Designing a minibinder for carbon monoxide dehydrogenase

Target sequence: MENSTFNGTFTVGISAEKCLSMFSDPMPLSKCIWGLESIERDGADFSCHVRFDISDAGVSYLSTISGKLKIHYTVEGNSLNLQGQGRVAGSKLTFTLNLMVVEKSGITEISWNGSFDFGLLIRSMGKDKIEKVSRSNIDKTISCIKEKMNPGLKN

Starting binder: REELETEPGRELVEKYREIRSSPDAKSRAALELAVKRLEAAIESPDSEAFNEAQAELFALLVQQ

Structure prediction before any mutation:
Amino acid sequence: MENSTFNGTFTVGISAEKCLSMFSDPMPLSKCIWGLESIERDGADFSCHVRFDISDAGVSYLSTISGKLKIHYTVEGNSLNLQGQGRVAGSKLTFTLNLMVVEKSGITEISWNGSFDFGLLIRSMGKDKIEKVSRSNIDKTISCIKEKMNPGLKN
Amino acid sequence: REELETEPGRELVEKYREIRSSPDAKSRAALELAVKRLEAAIESPDSEAFNEAQAELFALLVQQ
Repeated sequence: MENSTFNGTFTVGISAEKCLSMFSDPMPLSKCIWGLESIERDGADFSCHVRFDISDAGVSYLSTISGKLKIHYTVEGNSLNLQGQGRVAGSKLTFTLNLMVVEKSGITEISWNGSFDFGLLIRSMGKDKIEKVSRSNIDKTISCIKEKMNPGLKN
Repeated sequence: REELETEPGRELVEKYREIRSSPDAKSRAALELAVKRLEAAIESPDSEAFNEAQAELFALLVQQ
């Protein structure tokens, strides 16, 4: 398998409707996305500049990698689909991210899965290093999102 | 070519120049060639050449 896949679930204390509304416009949550330097609307899509901290991956001489991505959002019912493409460190990167938001007994559950084609980065950095960096960024992003969707916990 | 598009490539060249006194001998010639290719590609309208040169230099730096 050439693609790297990640998935998980987490819960938040706001309604599914409000949660879906917050995911449907990435600008409010963009502060949570680890590695995102900038994001702006580009017609029907979003253009992003990214810089990821790779110092934990054990790569000598390099502490970050950077790139540019274009992301297409699709919203259908309680599902969101993001299609991303661009380049990081000169290598093509494509990904698909799916989220499903379901409310159960006053608690909202978010199920997500992502599939990433890292292109030449697999050959240069290796799958283990890329997945370690990716998991770390995902965990930090999810922690931030949970804080914004459970504001009573901070107070 | 937009400066924002070429900035990642310029960052790699700057990183190589910061460490050039340290690289082991087997990688030095390849790094210097890759840097020259990337510098030329930044001035070229050929985006494919730029992306390929950036990826090559990145791969060499990762292997250091």

All structures and binding outcomes here are computed predictions, not experimental measurements.

Is any binding penalty predicted from valine in place of both Gln54 and Phe58 in the binder's third helix? The parent, meaning the best design so far, is the starting binder, which has no reliable pose.

Result: Yes, a penalty is predicted, and both mutations are dropped. The pose stays uncertain, although valine's poor fit to helices could contribute.

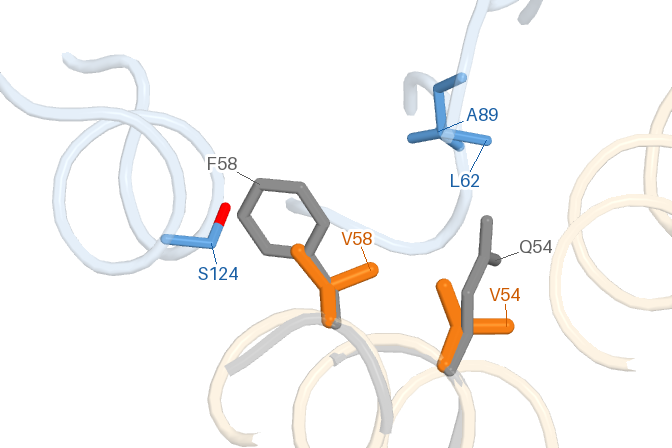
Valines 54 and 58 (orange), with the old side chains (gray) overlaid on the new pose, near target Leu62, Ala89 and Ser124 (blue). Throughout, dashed lines are the polar contacts of just the one model drawn; the discussion ignores those that don't recur across predictions.

How is a design with arginine in place of Glu11 (first helix) and aspartate in place of Asn51 (third helix) predicted to bind, compared with the parent? Neither original residue has dependable contacts.

Result: About as the parent does, so the parent stays. The charge changes yield no settled pose to interpret.

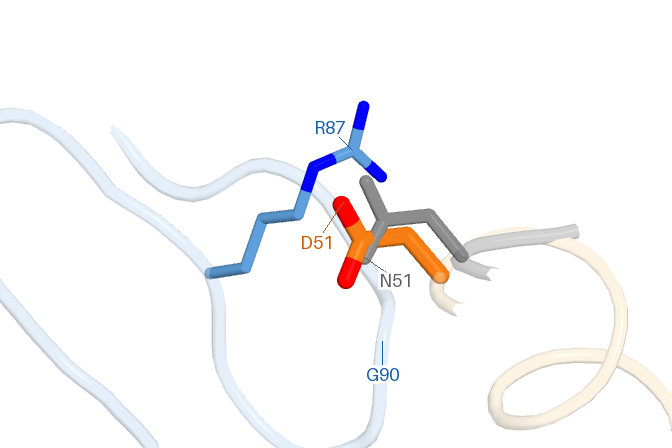
Aspartate in place of Asn51, with target Arg87 and Gly90.

What is predicted for target engagement with aspartate in place of Glu11 and alanine in place of Leu61 (third helix)? Their original contacts are likewise unknown.

Result: Probably weaker engagement, and neither is kept. Both side chains shrink, but without a trustworthy pose the cause is unclear.

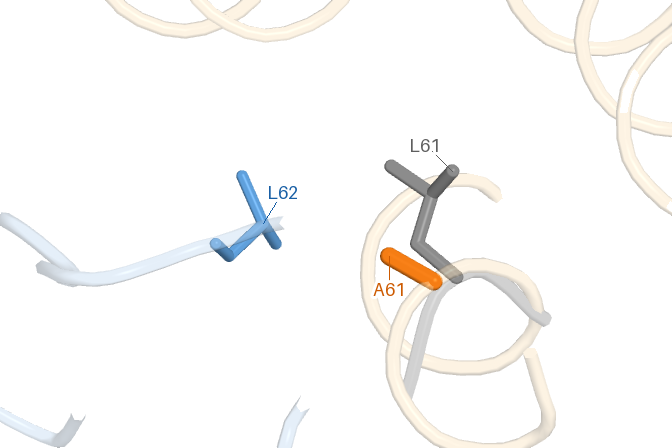
Alanine in place of Leu61, with target Leu62.

Would asparagine in place of Ser22 (a loop), alanine in place of Val35 (second helix) and glutamate in place of Gln54 disrupt predicted binding? None of the three has a defined partner yet.

Result: No, predicted binding improves, and this becomes the parent. A clear pose emerges: Asn22 hydrogen-bonds to target Tyr61, while Glu54 rests on target Ala89 and Gly90 and hydrogen-bonds to the Gly90 backbone. Ala35 makes no lasting contact. The polar contacts may anchor the binder, but no mutation is isolated.

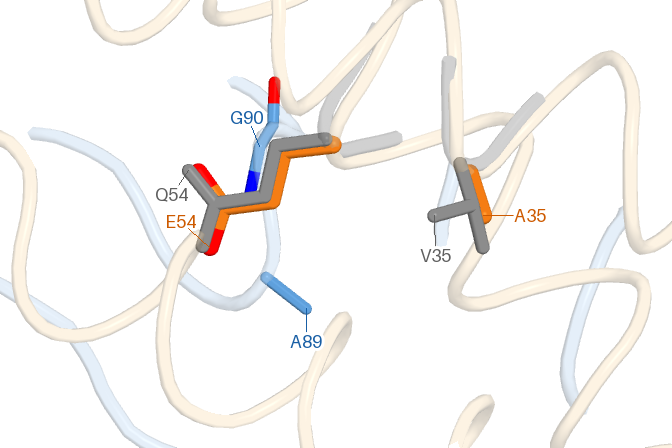
Glutamate in place of Gln54 and alanine in place of Val35, with target Ala89 and Gly90.

Do serine in place of Glu54 and methionine in place of Gln64 improve predicted affinity? Glu54 holds the target's Ala89–Gly90 loop, and Gln64, at the binder's tail, lies against target Tyr61.

Result: No, predicted affinity drops, and the parent stays. The pose becomes uncertain, perhaps because serine is too short to reach the loop.

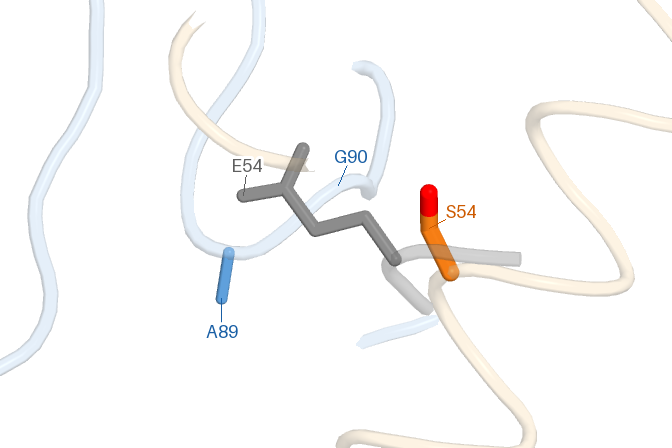
Serine in place of Glu54, with target Ala89 and Gly90.

Are glutamine in place of Leu4, aspartate in place of Phe58 and leucine in place of Val62 expected to increase affinity? Leu4, in the first helix, grazes target His49. Phe58 nestles among target Leu62, Ile65, Ala89, Leu121, Ser124 and Met125, and Val62, in the third helix, meets target Val59 and Leu62.

Result: No, a large decrease is expected, and all are dropped. No reliable pose remains. The likeliest culprit is Asp58, since burying a charge in a greasy pocket is costly.

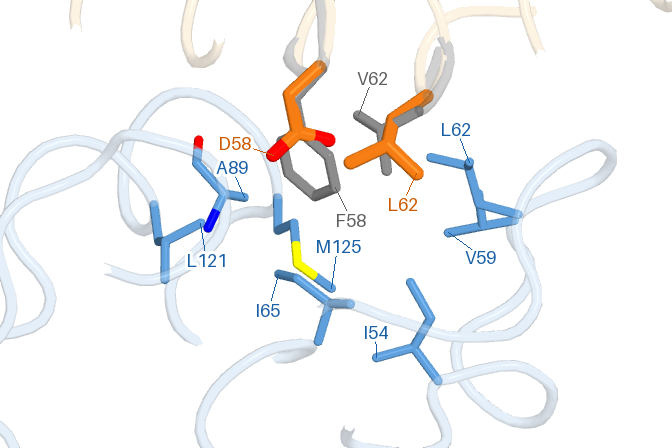
Aspartate in place of Phe58 and leucine in place of Val62, overlaid on the parent's pose, with target Val59, Leu62, Ile65, Leu121 and Met125.

Is any penalty predicted from alanine in place of Asn22 and tyrosine in place of Phe58? Asn22 hydrogen-bonds to target Tyr61, and Phe58 fills the hydrophobic pocket.

Result: Yes, a predicted penalty, so the parent stays. The pose is again doubtful. Alanine cannot keep the side-chain hydrogen bond, and tyrosine's hydroxyl may suit the pocket poorly.

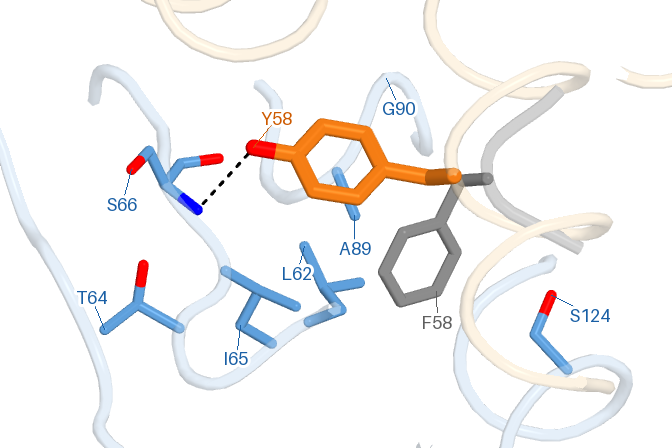
Tyrosine in place of Phe58, with target Leu62, Ile65, Ala89 and Ser124.

How does predicted binding compare with glutamine in place of Asn51, serine in place of Glu54 and leucine in place of Phe58? The originals touch the target's Arg87, Ala89–Gly90 loop and pocket, respectively.

Result: Predicted binding is weaker, with no dependable pose, and none is kept. Leucine may underfill the pocket, though Ser54, shared with an earlier weaker design, could also be responsible.

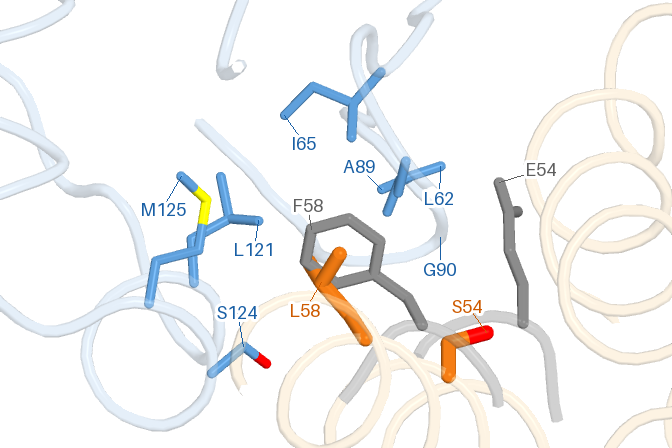
Leucine in place of Phe58 and serine in place of Glu54, with target Ile65, Ala89, Gly90 and Leu121.

What is predicted for engagement with aspartate in place of Glu2 and tyrosine in place of Asn51? Glu2, in the opening loop, has no steady partner, while Asn51 leans on target Arg87.

Result: Probably stronger engagement, and both carry forward. Tyr51 covers target Arg87 and Gly90, plausibly because a flat ring lies well against arginine and exposed backbone. Asp2 stays free. Elsewhere, binder Lys15 gains packing and a backbone hydrogen bond with target Tyr61, while binder Leu61 leaves target Leu62.

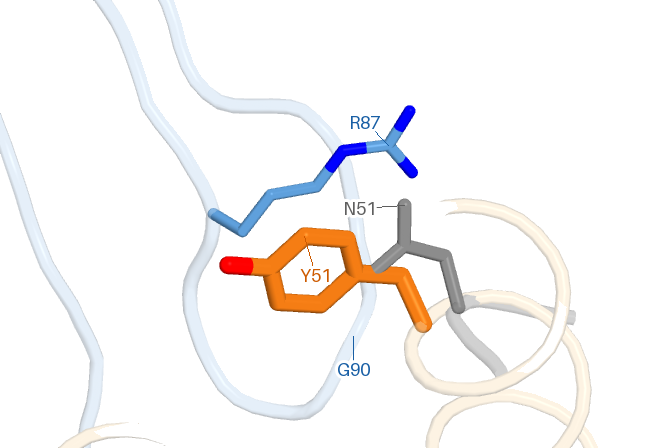
Tyrosine in place of Asn51, with target Arg87 and Gly90.

Would methionine in place of Arg1 and glycine in place of Pro8 disrupt predicted binding? Arg1 makes no lasting contact, and Pro8, in the first helix, presses on target Ser66.

Result: No, predicted binding is greatly enhanced, giving a new parent. Met1 stays free and Gly8 only brushes Ser66, but binder Asp2 now hydrogen-bonds to target His49 and forms a salt bridge with target Lys68, which binder Glu5 also touches. Lys15 loses its hydrogen bond. Removing a rigid proline and a positive charge may let this acidic end settle against the target.

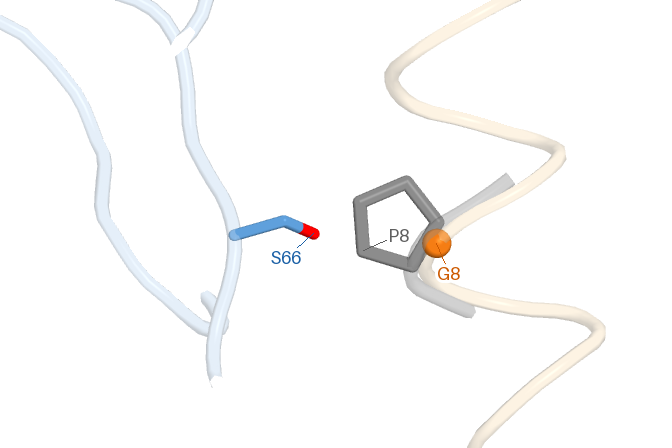
Glycine in place of Pro8, with target Ser66.

Do phenylalanine in place of Leu4 and proline in place of Val62 improve predicted affinity? Leu4 now sits on target His49, and Val62 on target Val59 and Ser124.

Result: No, predicted affinity drops sharply, and the parent stays. Phe4 spreads across target Glu37, His49, Val50 and Ser66, while Pro62 trades valine's partners for target Tyr61. Proline lacks the backbone hydrogen a helix needs and probably distorts this end.

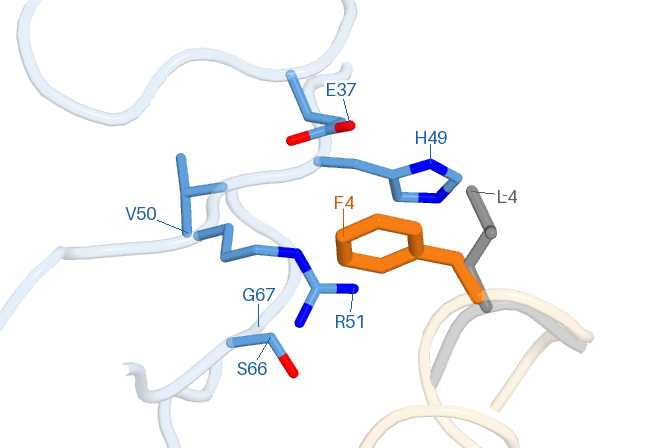
Phenylalanine in place of Leu4, with target Glu37, His49, Val50 and Ser66.

Are phenylalanine in place of Leu4 and leucine in place of Ala25 expected to increase affinity? Leu4 touches target His49, while Ala25, in a loop, has no regular partner.

Result: Yes, an increase is expected, and both are kept. Phe4 covers the same strand surface as before, and Leu25 reaches target Tyr61. Binder Leu12 meets target Leu62, and Lys15 regains its hydrogen bond. Either larger side chain may help by burying more surface, and the result points to proline as the previous design's problem.

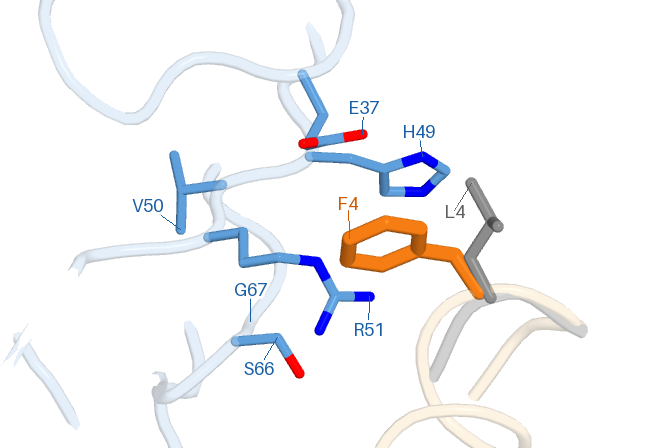
Phenylalanine in place of Leu4, beside target Glu37, His49, Val50 and Ser66.

Is any penalty predicted from arginine in place of Lys15 and methionine in place of Val62? Lys15, in the first helix, lies on target Tyr61 and Leu62 and bonds to the Tyr61 backbone. Val62 touches target Ser124.

Result: None is predicted, and no bonus either, so the parent stays. Arg15 keeps only target Leu62, and Asn22 loses its hydrogen bond, while Met62 reaches target Val59, Leu62, Ser124 and Met125. Gains and losses may cancel.

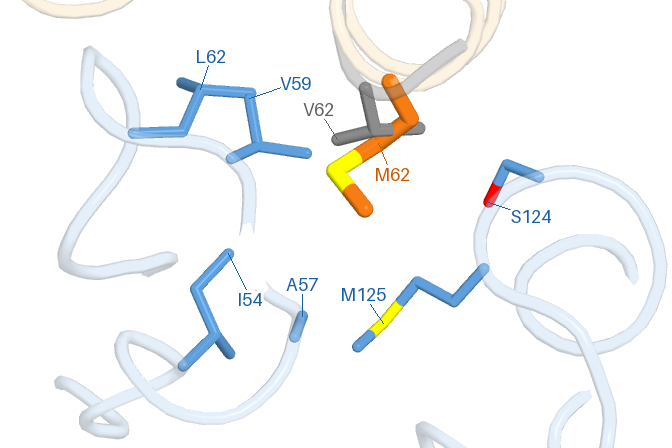
Methionine in place of Val62, with target Val59, Leu62, Ser124 and Met125.

How does predicted binding compare with valine in place of Thr6 and alanine in place of Glu7? Neither first-helix residue steadily touches the target.

Result: Predicted binding matches the parent's, and neither is adopted. Binder Ala59 picks up target Ser124, but both mutated positions stay off the interface, which probably explains the indifference.

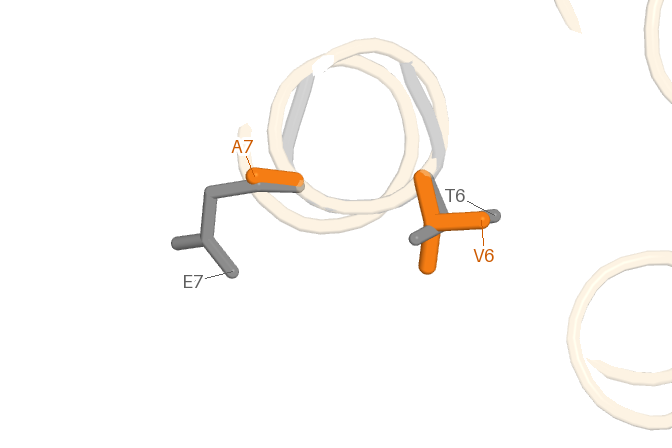
Valine in place of Thr6 and alanine in place of Glu7, with no target residue near enough to draw.

What is predicted for engagement with tyrosine in place of Lys15, asparagine in place of Glu48 and tryptophan in place of Ala55? Lys15 holds target Tyr61 and Leu62. In the third helix, Glu48 forms a salt bridge with target Arg87, and Ala55 rests on target Gly90.

Result: Probably weaker engagement, and all are dropped. Tyr15 hydrogen-bonds to the target backbone from Ser60 to Leu62, and Trp55 adds target Leu120, but Asn48 loses the salt bridge. Binder Asn22, Leu61 and Gln64 also lose contacts, suggesting that the bulky rings displace the binder.

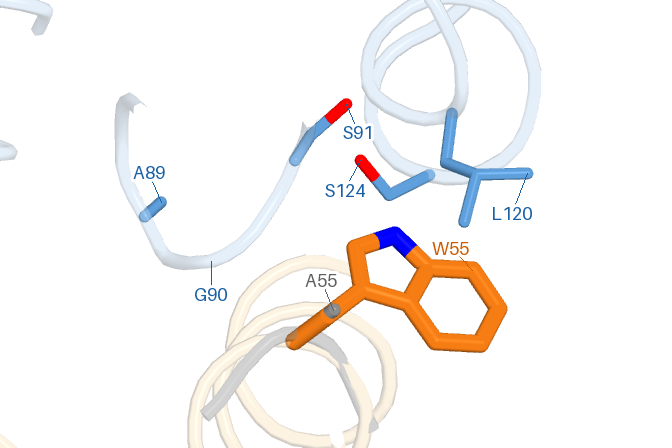
Tryptophan in place of Ala55, with target Ala89, Gly90 and Leu120.

Would tyrosine in place of Phe4 and alanine in place of Lys15 disrupt predicted binding? Phe4 covers target Glu37, His49, Val50 and Ser66, and Lys15 grips the target's Tyr61 loop.

Result: No, predicted binding looks undisturbed, and the parent stays. Tyr4 adds hydrogen bonds to target Glu37 and the Val50 backbone. Ala15 still touches target Tyr61, and binder Leu61 now bonds to it. These gains may offset the lost polar contacts of Lys15, Asn22 and Glu48.

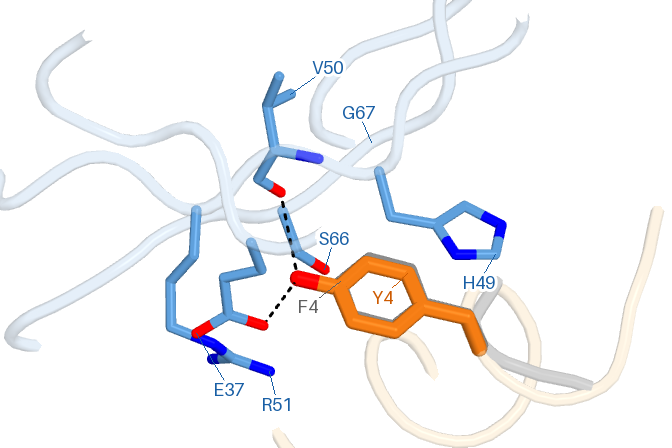
Tyrosine in place of Phe4, with target Glu37, His49, Val50 and Ser66.

Do glutamate in place of Asp2 and aspartate in place of Ala55 improve predicted affinity? Asp2 pairs with target His49 and Lys68, and Ala55 sits against target Gly90.

Result: No, predicted affinity falls steeply, and neither is kept. Glu2 preserves both interactions, so suspicion falls on Asp55. Despite a backbone hydrogen bond to target Ala89, it puts a charge against target Gly90 and Leu120, with no positive partner.

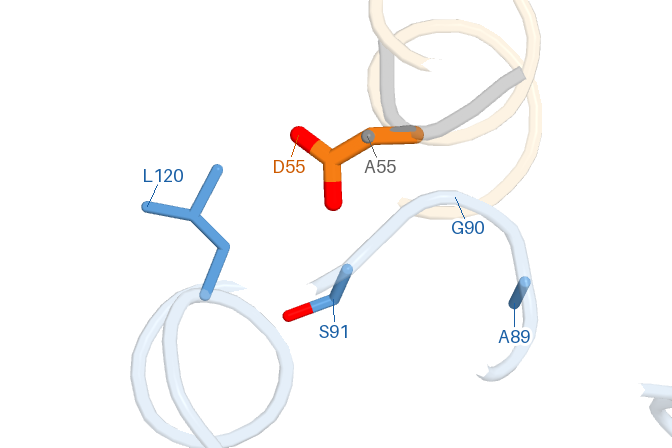
Aspartate in place of Ala55, with target Ala89, Gly90 and Leu120.

Are serine in place of Glu5, alanine in place of Gln63 and histidine in place of Gln64 expected to increase affinity? Glu5 touches target Lys68, Gln63 at the third helix's end hydrogen-bonds to the backbone of target Ser124, and Gln64 lies on target Tyr61.

Result: No, a large decrease is expected, and the parent stays. His64 keeps Tyr61, but Ser5 scarcely reaches Lys68 and Ala63 loses its bond, which may loosen both ends of the binder.

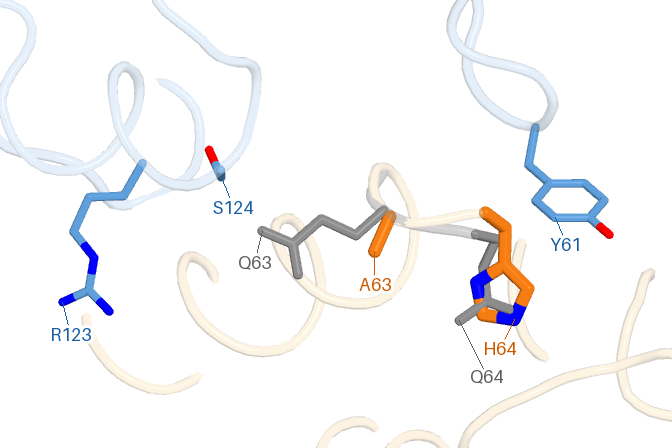
Histidine in place of Gln64 and alanine in place of Gln63, with target Tyr61, Arg123 and Ser124.

The best design overall is the parent with Phe4 and Leu25, which also carries Met1, Asp2, Gly8, Asn22, Ala35, Tyr51 and Glu54. It has a confidently modelled interface and is predicted to bind far better than the start.

Final binder: MDEFETEGGRELVEKYREIRSNPDLKSRAALELAAKRLEAAIESPDSEAFYEAEAELFALLVQQ

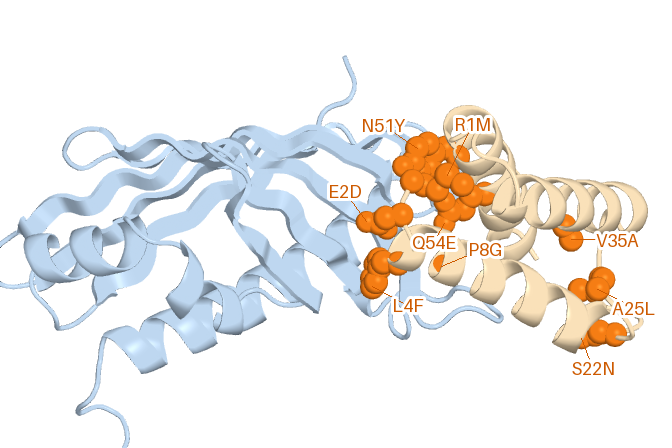
The final complex, with the target pale blue, the binder pale orange and the side chains changed from the start as orange spheres.

Although the mutations were always tested in groups, the predictions favor a consistent arrangement. The binder's third helix places phenylalanine at 58 in the pocket lined by target Leu62, Ile65, Leu121 and Met125. Glutamate at 54 and a small alanine at 55 meet the target's Ala89–Gly90 loop, tyrosine at 51 lies on target Arg87, and glutamine at 63 reaches the backbone of target Ser124.

At the binder's other end, the predictions favor acidic residues at 2 and 5 near target Lys68, an aromatic ring at 4 over target His49, and glycine at 8. Binder Lys15, Asn22 and Leu25 surround target Tyr61, though position 15 tolerates some variation. The changes to avoid, as modelled, are replacing Phe58, shortening Glu54, adding charge or bulk at 55, putting proline at 62, and trimming Glu5 and Gln63 together.